# A minibinder against an Apocrita serine hydrolase domain

The target was a serine hydrolase domain-containing protein from Apocrita, and the starting design a 68-residue minibinder. All structures and binding changes here were computed, not measured.

Target: MLPIKSKLRILALHGYMQSDVIFSAKLGSLRKGFKKEIDFTFIRAPHKVPSNNEISEENADENEYGWWFNTEDHVFKATVPSELCVGFDDSIALIEKIFSEQGPFDGILGFSQGAAFVSILCAMMKRKN

Starting design: NSTVLVLVLQDPDEADAGSFAGSLFPPGARVLVINIYADDDEDDADVEIDSEEIIKAIREGVKEYRSQ

Modelled complex:
Amino acid sequence: MLPIKSKLRILALHGYMQSDVIFSAKLGSLRKGFKKEIDFTFIRAPHKVPSNNEISEENADENEYGWWFNTEDHVFKATVPSELCVGFDDSIALIEKIFSEQGPFDGILGFSQGAAFVSILCAMMKRKN
Amino acid sequence: NSTVLVLVLQDPDEADAGSFAGSLFPPGARVLVINIYADDDEDDADVEIDSEEIIKAIREGVKEYRSQ
């Protein structure tokens, strides 16, 4: 048995008004193509977002979620958040919990708002230098 | 023109100083940025991020990561 073929463990962060279930489906071909190389862990952002679907307490998999809100803006933009990122601290706490309970991870993949979240996490790491 | 898919891979040589398991923010993490451009009027839900081009880009990034 050779350990050089161990799978990379990648945490996957969905976009605004999406979910872990939706993101997993969007990446269907990617997941198939990397089946032997990558284990993806899709996580669910902590904040329910109203959409065309009603919020369902019975079927959480049908709900849509977000990492933070721009309460003053009508248009979502991927920027470095400060005082305008409602719920951002909850999302940081969730990431820390996931790493503690399910880590280690070799990397993080993010889409749209999730990509912005990954970029913010990287910027926070670089500030330690 | 603004939809982004970002993959960050931890640098194996610096993992003990900033592993995701022991620290959320490891120093020296490698970042693979895969920009997916879409029209401003396109919903993020409609953006295709599972194309052969995206898979190829991630595969090249993973190969580069593993070759170090």

Binder strand 1 paired with the target backbone along D106–S112, while F20 and L24 in helix 1 lay against target F99. A loop carrying I49 and D50 covered target F23 and K26–L30, and helix 2 ran over target L30, F34 and L8.

## Strand 1 and the surrounding contacts

F25R left computed binding about level. Binder F25 had packed against target M125, which arginine only grazed. Binder F20 picked up M125, perhaps compensating. The parent sequence was kept.

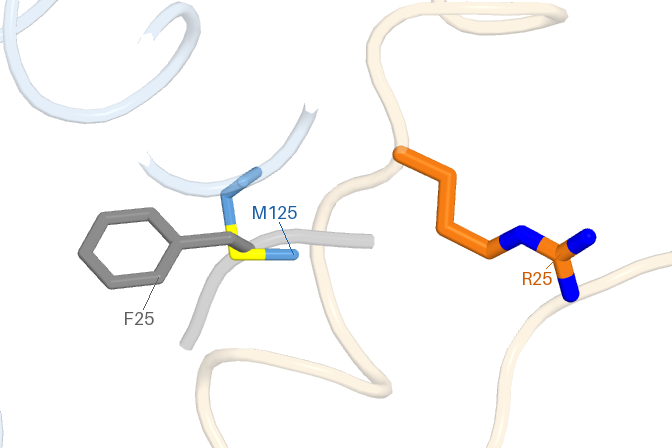
F25R beside target M125, with the old binder overlaid on the new pose, the old side chain gray, the new one orange and target residues blue. Dashes in these pictures mark polar contacts in a single prediction; a bond that most other predictions lack is treated as absent in the text.

The I49Y/R59W mutant underperformed in silico. I49 had nestled among target F23, K26, L27 and F111, and R59 had formed a salt bridge with target E37. Tyrosine may crowd that site and tryptophan lacks the charge, but no reliable pose emerged to check either idea.

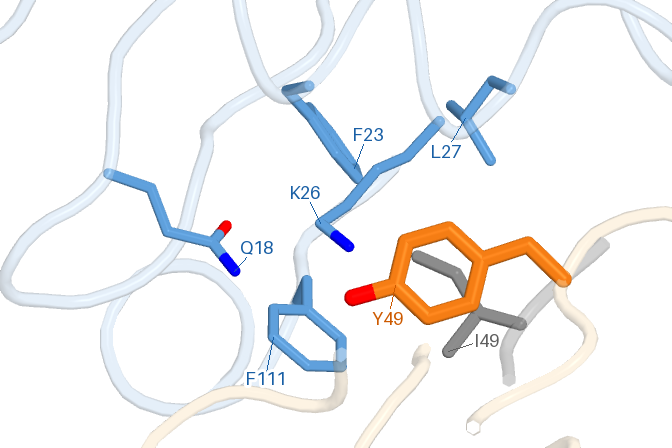
I49Y with target F23, K26, L27 and F111.

With V8I and V62E, computed binding went down. Binder V8 had touched target V118 and C122, and V62 target L8. Placing a charge against leucine could be costly, though the pose was too uncertain to blame either swap.

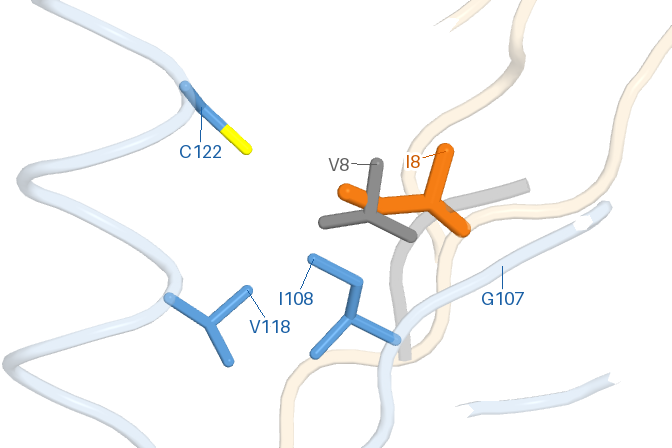
V8I with target I108, V118 and C122.

V4P with F25A was about as likely to bind as the parent sequence, by the model. Proline, which has no backbone NH, lost V4's hydrogen bond to target S112, while A25 met target C122. The pose shifted so that binder L5 paired with target D106 and I108, possibly offsetting the loss. Neither swap was kept.

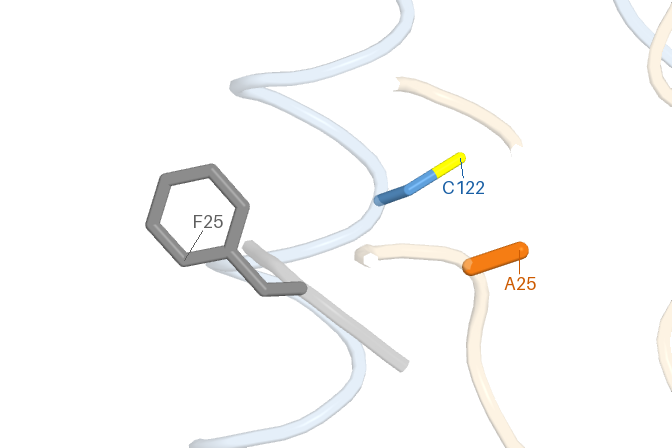
F25A near target C122, with the old binder overlaid.

V8L with A17I outperformed in silico and became the parent sequence. Neither new side chain held a steady target contact, and position 8 gave up its bond to target I108. Instead the binder moved: L32 in strand 2 paired with target D106 and I108, and binder L9 reached target C122. The gain may have come from this change of pairing strand, but could not be assigned to one swap.

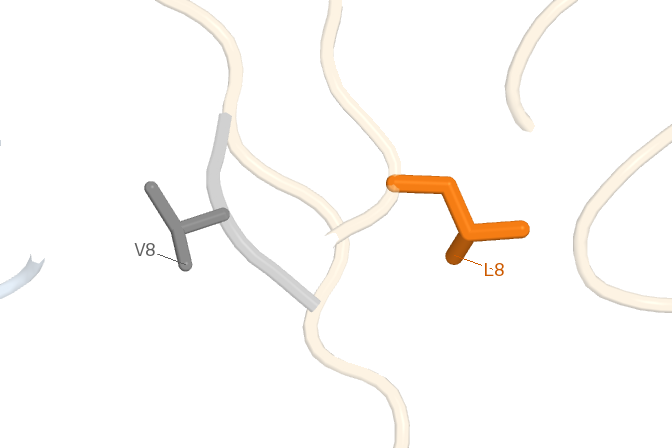
V8L, with the old binder overlaid and no target residue close enough to draw.

## The helices, loops and strand edge

Computed binding fell sharply for I55R with Y65P. I55 had rested on target S29, L30 and F34, while Y65 had packed on target L8 and hydrogen-bonded to D106. Arginine brings charge to a largely oily patch and proline disrupts helices, so either could have hurt. The model found no dependable pose.

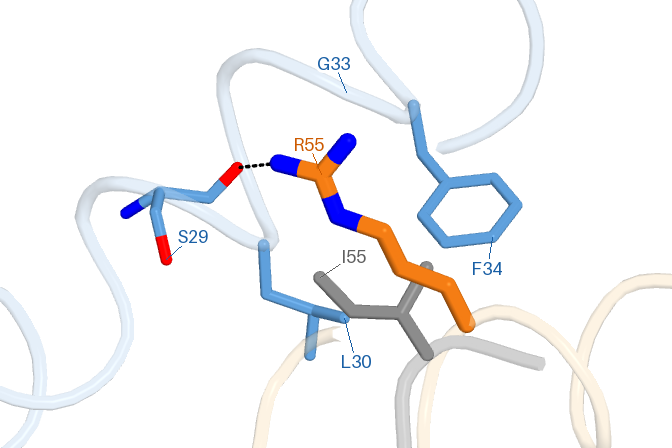
I55R with target S29, L30, G33 and F34.

The L9T/L32Y mutant was far less likely to bind, by the model. The smaller, polar T9 left target C122, and Y32 lost the backbone bonds to target D106 and I108. Strand 1 resumed pairing and binder L24 came off target I95 and F99, suggesting that the strand 2 arrangement had been destabilized.

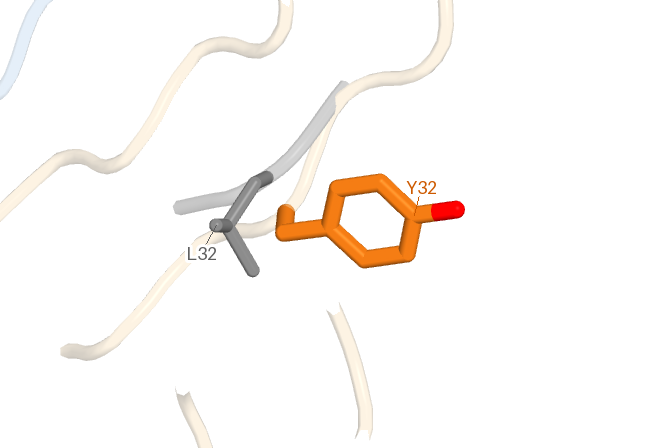
L32Y, with the old binder overlaid and no target residue within drawing range.

D16H with D50I underperformed heavily in silico. I50 still lay on target L27, S29 and L30, but lost aspartate's hydrogen bonds to G28 and S29. Position 16 moved from the vicinity of target K128 to A78 and T79 as the pose shifted toward strand 1 pairing. Losing either aspartate could have contributed.

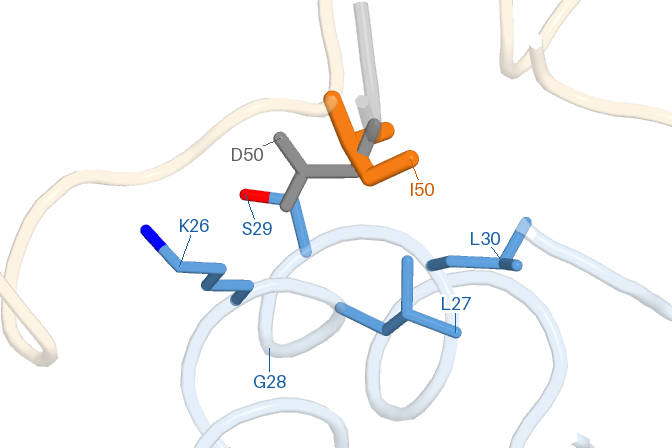
D50I against target K26 through L30.

Computed binding went up with D11T and A21G, and both were carried forward. D11 had made no steady contact, whereas T11 brushed target M125. G21 touched that methionine more lightly than alanine had, and binder P12 gained packing on target K126. Removing a charge and a methyl group may have let this region settle, though the swaps were not tested separately.

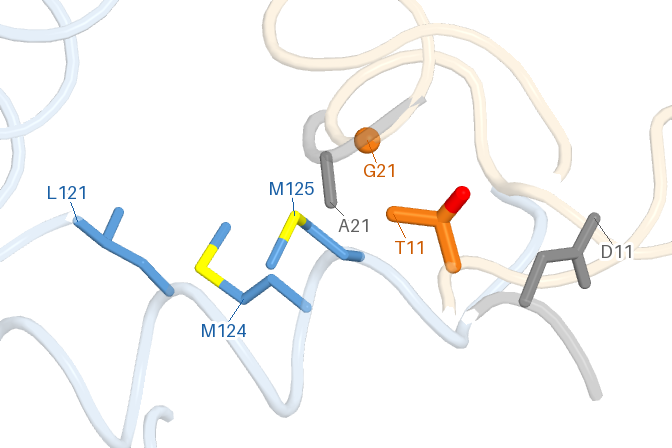
A21G and D11T near target L121, M124 and M125.

## Strand 2 and the helix 1 region

I34V sent computed binding steeply down. Valine kept the backbone bonds to target I108 and G110 and the packing on L109, but neighboring binder N35 lost its hydrogen bond to target A115. Isoleucine's extra carbon may help seat the strand, although the contacts hardly explained so large a drop.

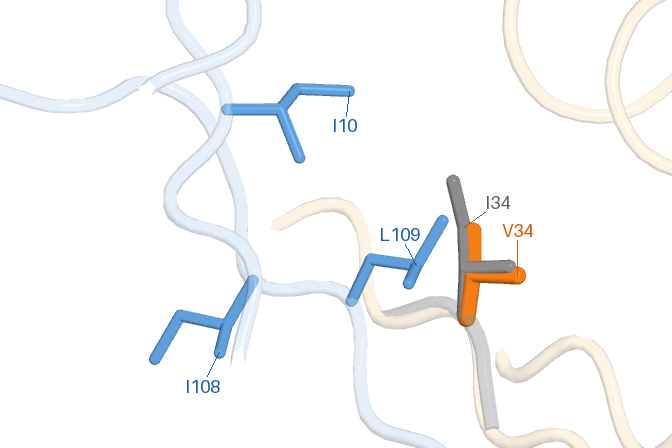
I34V with target I10, I108 and L109.

By the model, L24Y was much less likely to bind. Leucine had fitted against target I95 and F99, whereas tyrosine lay on M124 in a shifted pose. Binder L9, P12 and F20 lost contacts too. The larger, hydroxyl-bearing ring probably did not suit the leucine's hydrophobic site.

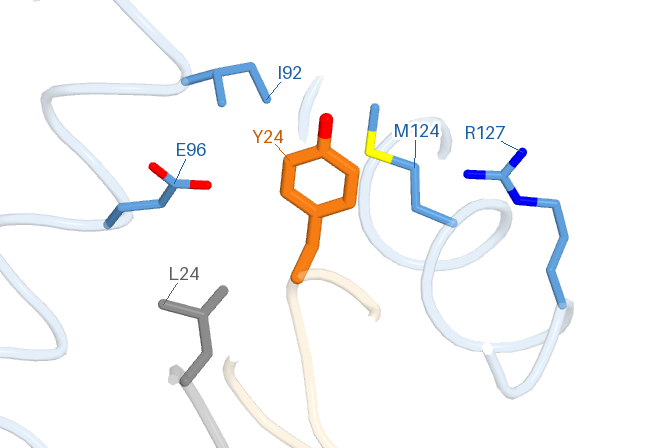
L24Y with target I92, E96, M124 and R127, with the old binder overlaid.

F25Q with N35H fell far behind in silico. In this parent sequence, F25 had packed on target F99, I108 and M125, and N35 had hydrogen-bonded to target A115 and S119. Neither replacement held a contact, and strand 1 contacts from the starting design returned. Position 25 had tolerated swaps in the original pose, so either it now mattered more or N35H drove the loss.

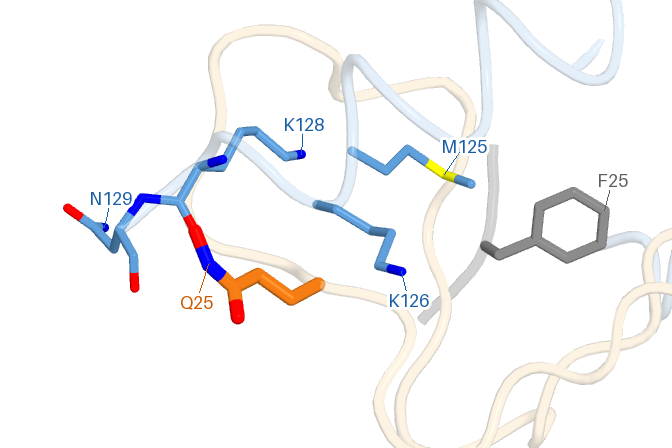
F25Q near target M125, K126, K128 and N129, with the old binder overlaid.

D16L alone brought a large drop in computed binding. Aspartate had only skimmed target K126 and K128, but leucine made no steady contact, and binder L9 and P12 lost their packing as the pose moved. A negative charge near those lysines may help orient the binder, which would also fit the D16H mutant.

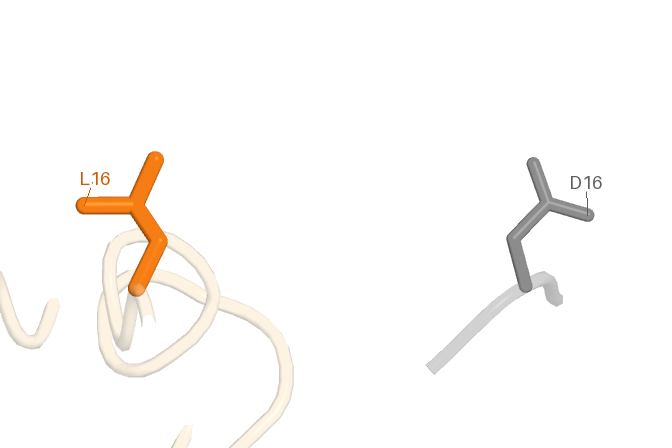
D16L, with the old binder overlaid and no target residue near enough to show.

The S19G/N35R mutant was also far less likely to bind, by the model. Position 19 had no steady contact before or after. R35 lost asparagine's bonds to target A115 and S119, and strand 1 pairing returned. As with histidine, a larger residue may not fit there, though glycine could also have loosened helix 1.

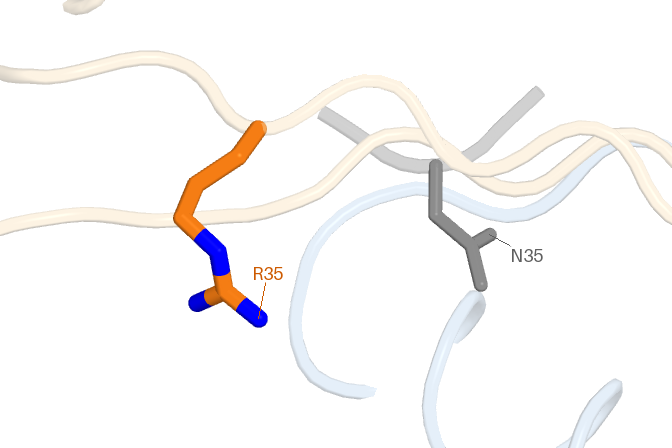
N35R, with the old binder overlaid and no target residue close enough to appear.

F20H with V33K performed much worse in silico. F20 had packed among target I92, E96, L121 and M124, and V33 had lightly touched target I108, V118 and C122. Both replacements lost contact, and binder L32 came unpaired from target D106. These mostly nonpolar surfaces probably disfavor polar side chains.

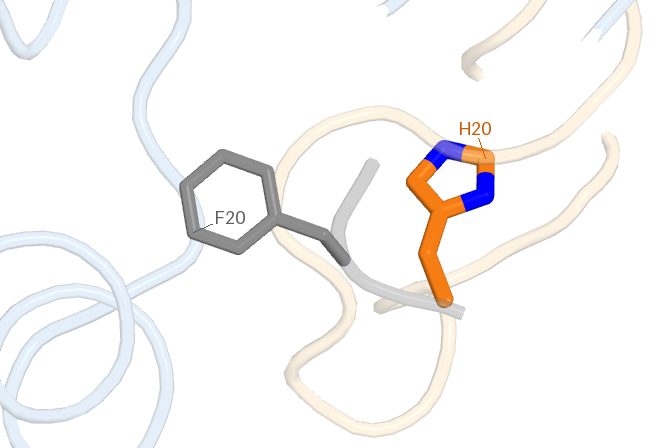
F20H, with the old binder overlaid and no target residue in range.

For A15S, computed binding dropped a long way. The backbone bond from A15 to target K128 disappeared, as did more distant hydrogen bonds from binder N35 and Y65. Why an added hydroxyl had such reach was unclear.

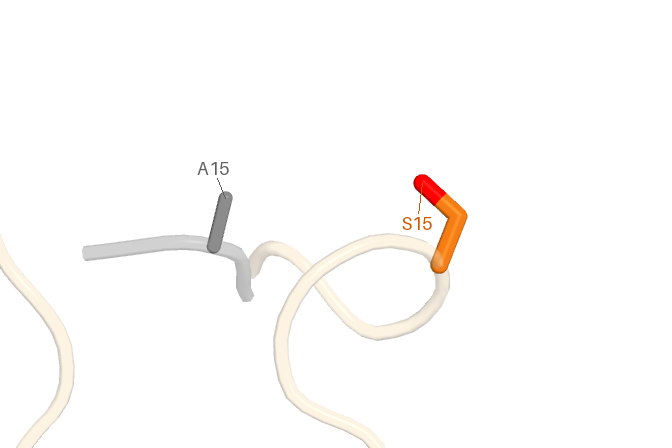
A15S, with the old binder overlaid and no target residue close enough to draw.

## Helix 2

I58V raised computed binding and was kept. Valine packed on target L30 and F34 just as isoleucine had, and binder F20 gained contact with target M125. The shorter side chain may have eased the fit, but the local contacts did not show why.

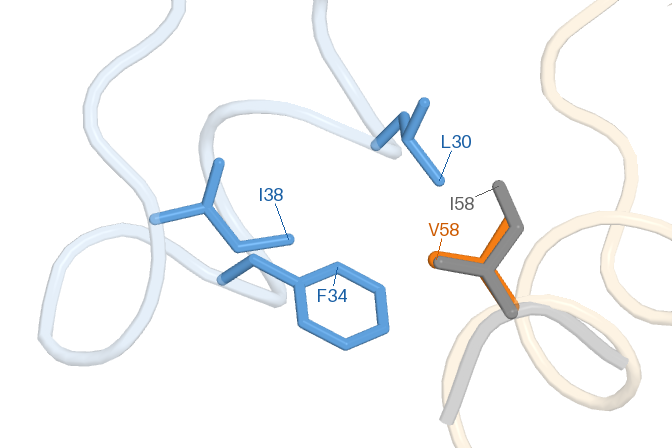
I58V against target L30, F34 and I38.

## What this target wants

The best design carried V8L, D11T, A17I, A21G and I58V. Its predicted binding was far better than the start's, with a confidently modelled interface.

Final design: NSTVLVLLLQTPDEADIGSFGGSLFPPGARVLVINIYADDDEDDADVEIDSEEIIKAVREGVKEYRSQ

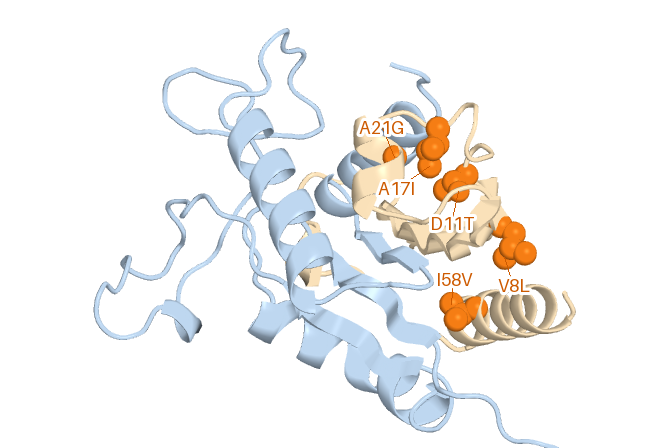
The final complex, with the target pale blue, the binder pale orange and side chains changed from the start as orange spheres.

The predictions favored binder strand 2 pairing with target D106–S112 through L32, I34 and I36, with isoleucine preferred over valine at 34 and a compact N35 bonding to target A115 and S119. They favored hydrophobic side chains at binder 9, 20, 24 and 25 against target I92, I95, F99 and L121–M125. Near target K128 they preferred A15 and an acidic D16, which formed a salt bridge with it in the final model.

On the other flank, the favored design kept aliphatic I49, I55, V58 and V62 over target F23, L27, L30, F34 and L8. Alongside them, binder D50, R59 and Y65 made polar contacts with target S29, E37 and D106, respectively. Except for position 58, these preferences rested on paired swaps.

The predictions argued against tyrosine at binder 24, leucine at 16 and serine at 15. Less directly, they disfavored charges on the hydrophobic patches, bulk at 35 and proline in helix 2. Once strand 2 held the edge, every mutant that returned the pairing to strand 1 was predicted to bind far less well.